Substitutions in an antibody Fv against CheW

The target was CheW, a chemotaxis coupling protein from Caldicellulosiruptor. Its site combined hydrophobic strand residues with loops bearing both nonpolar and charged side chains. All complexes were modeled, so every binding outcome was a prediction rather than a measurement.

Target sequence: MEQYLIFRLADEHYGLNVNNIENIEKLMPITRVPHTKEYVKGVINLRGEIVPVIDLREKIGVEKEDFGEETRILIVNWKSEFKVGLIIDEVLDVVYLSKEDFDQATRDRNEFKFSIAKYNGLLINIINLEDVLFEKTEEV

Starting Fv: VH: EVQLVESGGGLVQPGGSLRLSCAASGLTLSNFDMSWVRQAPGKGLEWVSVFEDDGDTYNADSVKGRFTISRDNSKNTLYLQMNSLRAEDTAVYYCARSMFIGPLDVWGQGTTVTVSS VL: DIQMTQSPSSLSASVGDRVTITCRASQSIGVLLNWYQQKPGKAPKLLIYATVNLQSGVPSRFSGSGSGTDFTLTISSLQPEDFAIYYCQETYSDSALKTFGPGTKVDIK

Numbering ran sequentially along each chain, with binder residues marked VH or VL. At the start, CDR-H3 covered a hydrophobic surface including target V43, P52 and F82. CDR-H2 met target H35 and K37, while VL lay against target V33, P34, H35 and I50.

Candidate 1. Under VL S56Y, predicted binding was essentially unaffected. Neither serine nor the larger tyrosine made steady target contact from this CDR-L2 position, and the starting design remained the current lead.

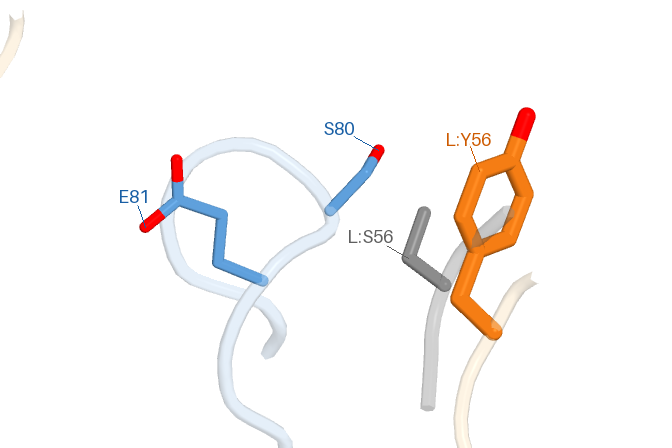
VL S56Y near target S80 and E81, with the old side chain gray, the new one orange and target residues blue. Here and below, any dashes link polar atoms that lie close in one sampled model; the text goes by what most predictions agree on, which may be fewer bonds.

Candidate 2. Compared with the current lead, VL V52A with N53H was computed to be negative for binding. In CDR-L2, V52 had only grazed target G48 and I50, whereas N53 had packed against target I50 and hydrogen-bonded to its backbone. The variant could not be placed reliably, so disruption of that bond was only a possible cause.

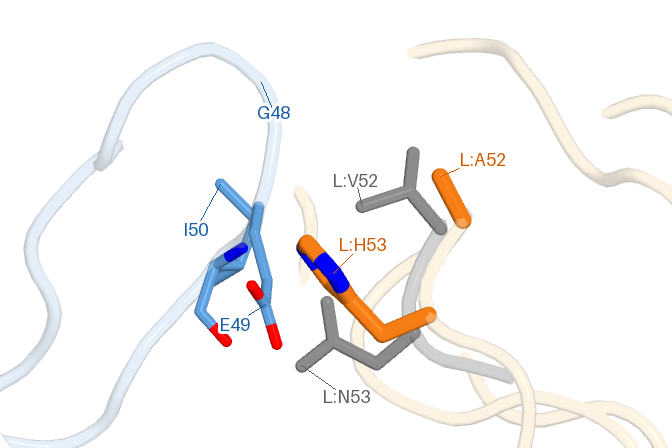
VL V52A and N53H laid onto the earlier pose, with target G48, E49 and I50.

Candidate 3. With VH N31K, E52Y and I101V, predicted engagement of the target waned. Each original residue had served a different CDR: N31 touched target F134, E52 bonded to target H35 and K37, and I101 rested on target V33, V43 and P52. Tyrosine removed a complementary charge and valine shortened a hydrophobic side chain, but no dependable pose showed which change mattered.

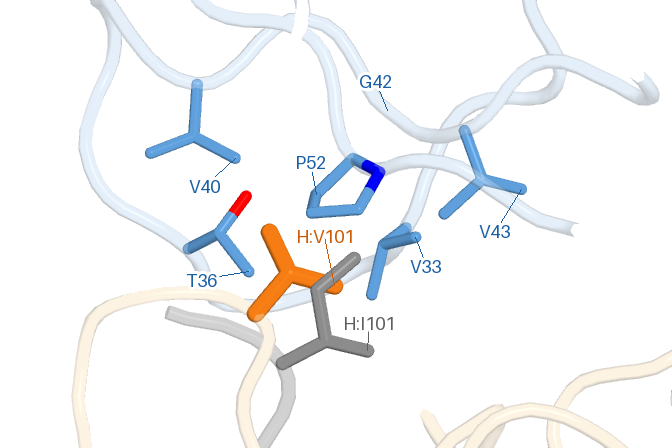
VH I101V among target V33, V40, V43 and P52.

Candidate 4. With VH E52T and VL V31F in place, the Fv was expected to bind worse. Threonine could not reproduce the salt bridge from VH E52 to target K37, and phenylalanine added bulk where CDR-L1 met target I50. Either might have hurt, but the variant's placement was uncertain.

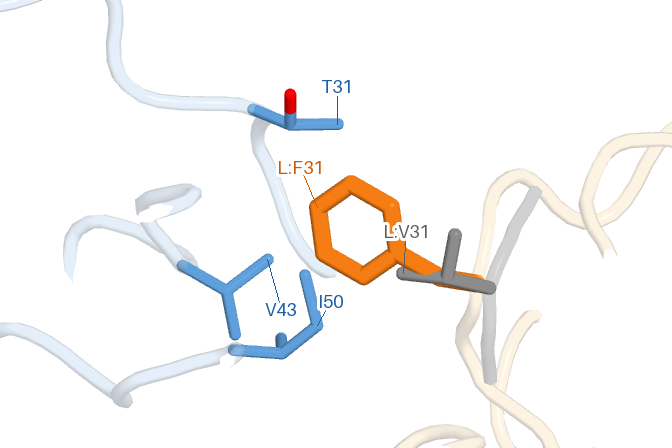
VL V31F beside target T31, V43 and I50.

Candidate 5. VH M99F with G102N amounted to a predicted upgrade to binding. In CDR-H3, phenylalanine kept methionine's contacts with target F82 and F134, plausibly suiting those aromatic neighbors better. Position 102 made no steady contact before or after, though an effect on loop shape could not be excluded. A like-charge approach between VH D53 and target E135 also disappeared. Both substitutions were carried forward.

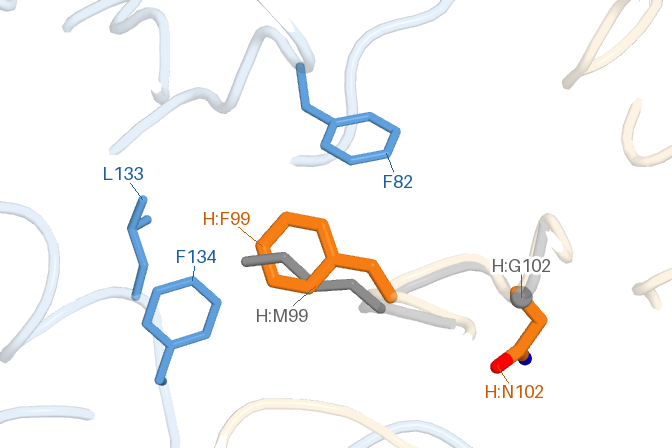
VH M99F and G102N with target F82, L133 and F134.

Candidate 6. For VH D105Y with VL T91I and K98R, the computed result was weaker binding. The CDR-H3 tyrosine lay against target F82, which aspartate had only brushed, but the CDR-L3 substitutions gave up faint contacts with target V33 and P34. VL V31 also left target I50, and VH D53 again approached target E135. These costs may have outweighed the new packing.

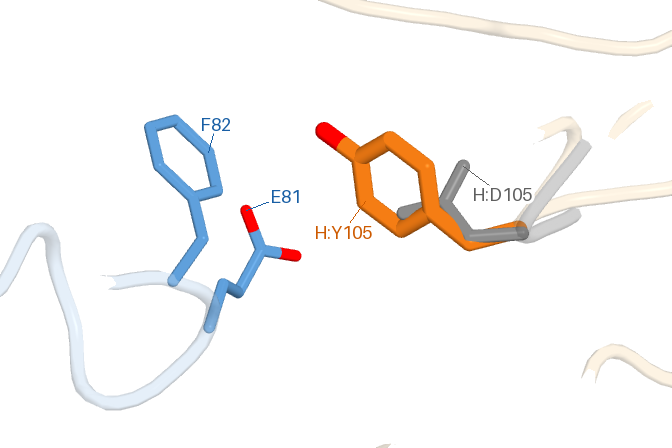
VH D105Y beside target E81 and F82.

Candidate 7. Under VH P103E and VL D94E, predicted binding was better. VL E94 in CDR-L3 kept its backbone hydrogen bond to target H35 while adding a salt bridge to target R32 and packing against P34, probably through glutamate's longer reach. VH position 103 stayed out of steady contact, and target K37 switched its salt bridge from VH D54 to D33. Neither substitution was tested alone, and both entered the current lead.

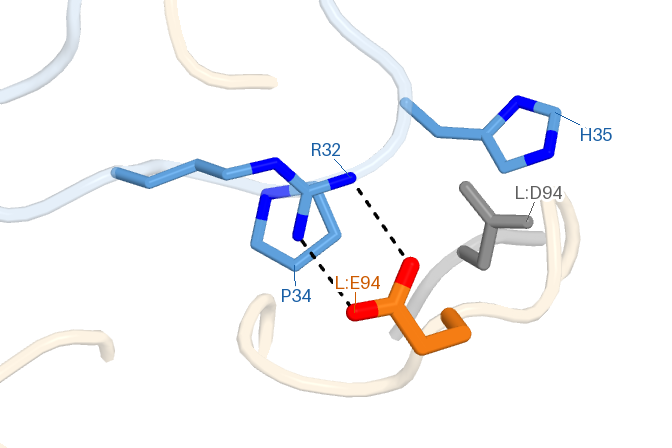
VL D94E with target R32, P34 and H35.

Candidate 8. Against the current lead, VL L32F was computed to be negative for binding. This CDR-L1 leucine had rested on target V33, and phenylalanine reached target T31 and V43 as well. Meanwhile target I50 lost packing from VL V31 and gained it from VL N53. The ring may have disturbed the neighboring fit despite touching more of the target.

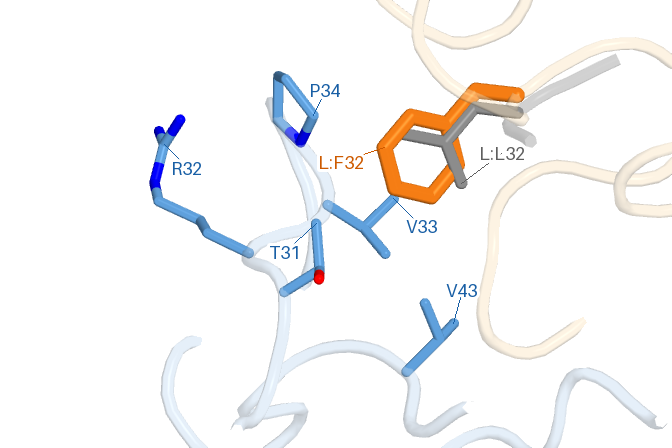
VL L32F with target T31, V33 and V43.

Candidate 9. With VL Y49W and N53Y, modeled engagement waned sharply. Framework residue Y49 had only skimmed target F82, while N53 had supplied the hydrogen bond to the target I50 backbone. Both side chains grew, suggesting crowding, but no reliable pose emerged to confirm it.

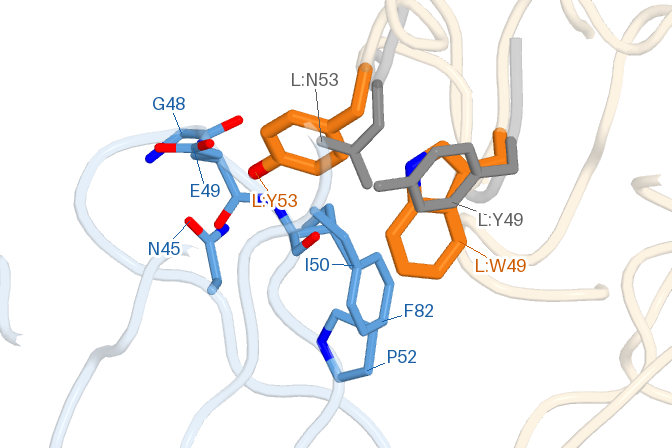
VL Y49W and N53Y laid onto the earlier pose, with target G48, I50, P52 and F82.

Candidate 10. With only VL N53Y in place, the Fv was expected to bind far worse. Placement was again uncertain, and this substitution alone sufficed for a large predicted loss. The compact asparagine amide probably met the target I50 backbone at a distance that tyrosine could not match.

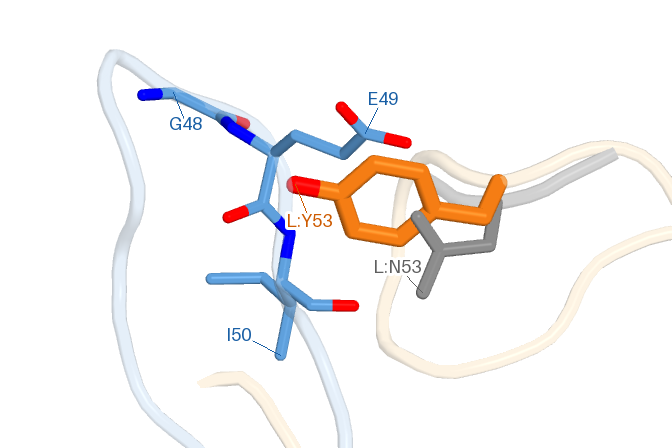
VL N53Y laid onto the earlier pose, with target G48, E49 and I50.

Candidate 11. VL Y92N counted as an upgrade to predicted binding. Both residues made only glancing contact with target P34 from CDR-L3, so the contacts did not explain the gain. The substitution joined the current lead.

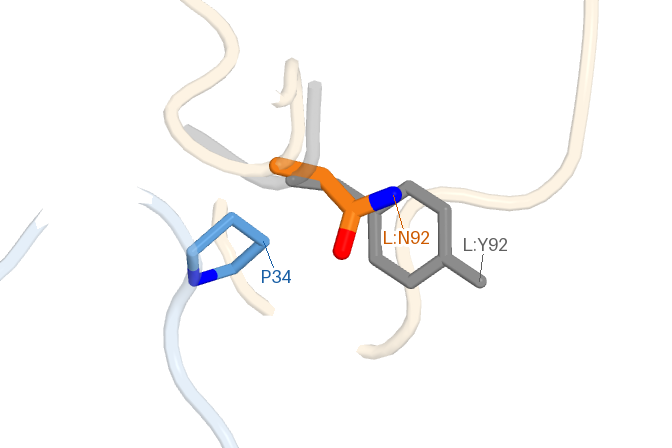
VL Y92N beside target P34.

Candidate 12. For VH F100I with VL S56Y and T91L, computed binding was tighter. VH F100 had spread across target I54, F82, L133 and F134, whereas isoleucine settled on target P52 in a shifted pose. VL Y56 dropped a contact that serine had by then made with target E81, and VL position 91 still only grazed target V33 and P34. VH N31 and F32 gained packing on target F134 and F82, respectively, although VH I101 left target V33. The smaller branched residue may have let the Fv reseat, but its effect was not isolated. All three substitutions were kept.

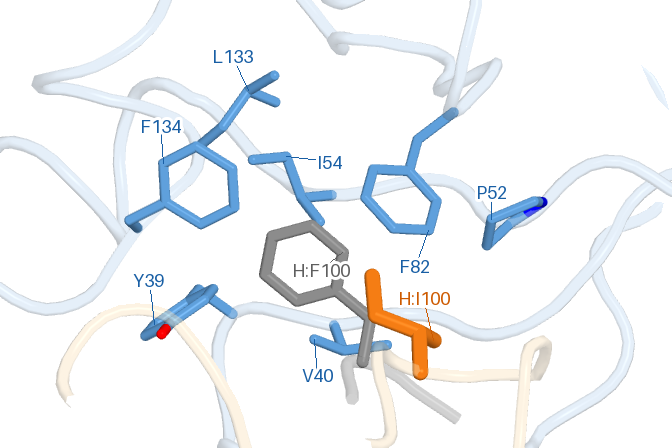
VH F100I with target P52, I54, F82, L133 and F134.

Candidate 13. Under VH R97F and VL N53H, predicted binding was far worse. At the base of CDR-H3, arginine had formed a salt bridge with target E81 and leaned on target F82, and phenylalanine did neither. VL H53 still touched target I50 but hydrogen-bonded to the target G48 backbone instead. Either altered polar interaction could have contributed.

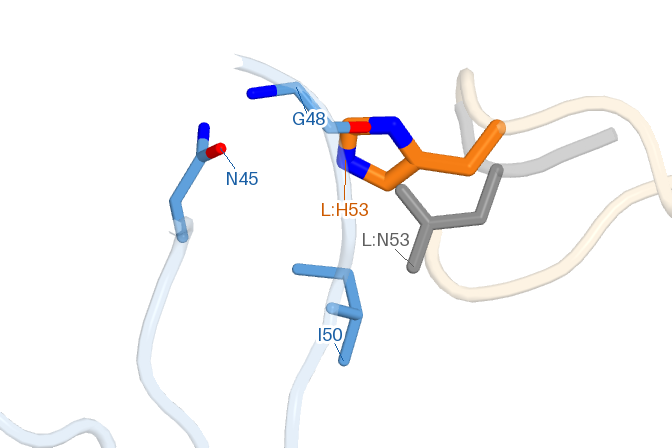
VL N53H with target N45, G48 and I50, the old binder laid onto the new pose.

Candidate 14. Relative to the current lead, VH D54E and I100L with VL A96V were computed to be strongly negative for binding. In CDR-H2, glutamate lost aspartate's salt bridge to target K37 and sat near the like-charged target E135. Leucine added packing on target V40, I54 and V84, and VL V96 stayed against target H35, but VH R97, F99 and I101 each lost packing. Poorer charge pairing and a disturbed CDR-H3 fit were both plausible causes.

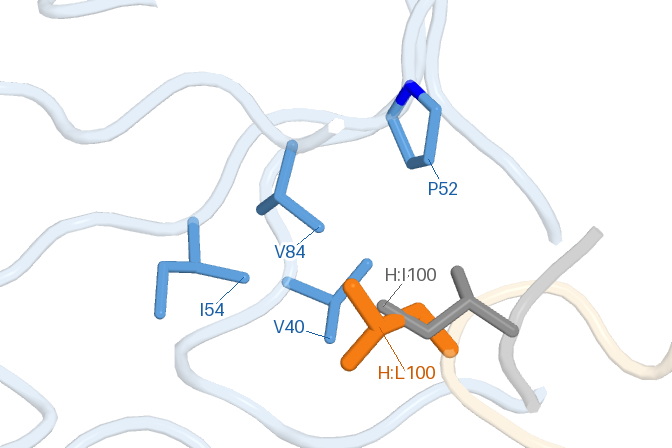
VH I100L among target V40, P52, I54 and V84.

Candidate 15. With VH E52D, D54G and F99N, predicted engagement fell steeply. The shorter D52 lost the hydrogen bond to target H35, and glycine gave up the salt bridge to target K37. Polar N99 scarcely reached target F82, where phenylalanine had nestled among F82, V84 and F134. The pose shifted, and new contacts elsewhere apparently did not compensate.

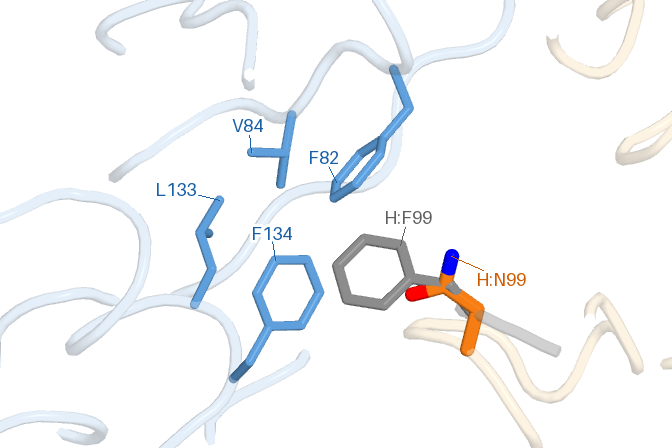
VH F99N with target F82, V84, L133 and F134.

Candidate 16. With VH N31R, VH I100F and VL L91M in place, the Fv was expected to bind worse. The CDR-H1 arginine traded contact with target F134 for salt bridges to target E111 and E135. Phenylalanine left target P52 for Y39, V40, I54, F82 and L133, while VL position 91 remained peripheral. The pose shifted and VH F32 lost target F82, suggesting that the added contacts came at the cost of overall fit.

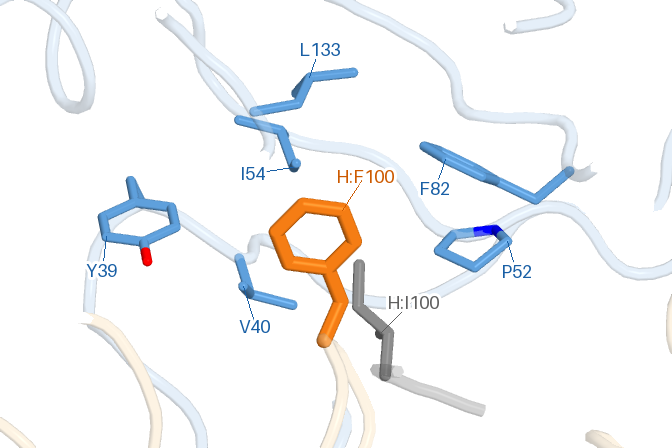
VH I100F with target Y39, V40, P52, I54, F82 and L133.

The best design was candidate 12, predicted to bind far better than the start. It carried VH M99F, F100I, G102N and P103E, with VL S56Y, T91L, Y92N and D94E.

Final Fv: VH: EVQLVESGGGLVQPGGSLRLSCAASGLTLSNFDMSWVRQAPGKGLEWVSVFEDDGDTYNADSVKGRFTISRDNSKNTLYLQMNSLRAEDTAVYYCARSFIINELDVWGQGTTVTVSS VL: DIQMTQSPSSLSASVGDRVTITCRASQSIGVLLNWYQQKPGKAPKLLIYATVNLQYGVPSRFSGSGSGTDFTLTISSLQPEDFAIYYCQELNSESALKTFGPGTKVDIK

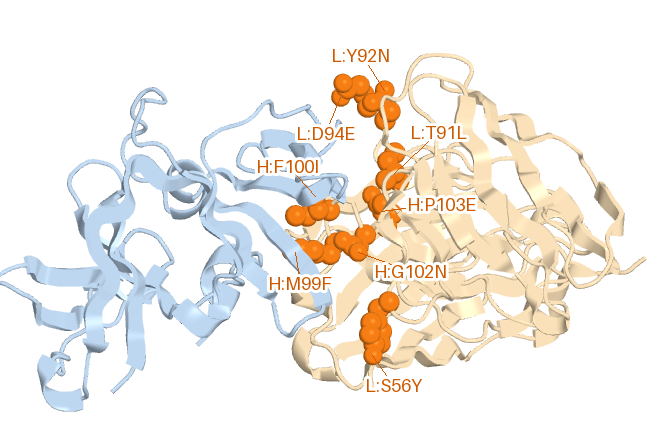
The final complex, with the target pale blue, the binder pale orange and side chains that differ from the start as orange spheres.

The predictions favored a hydrophobic CDR-H3 center: aromatic VH F99 against target F82, V84 and F134, and branched VH I100 and I101 around target P52. Around it they favored well-matched polar groups, most clearly the small amide of VL N53 at the target I50 backbone. With support only from combined substitutions, they also favored VL E94 at target R32, VH R97 at target E81, VH E52 at target H35 and VH D54 at target K37. They disfavored aromatic bulk at VL positions 32 and 53, along with combinations that altered the CDR-H2 acids at 52 and 54 or made VH position 99 polar. Preserving this arrangement counted for more in predicted binding than simply adding contacts.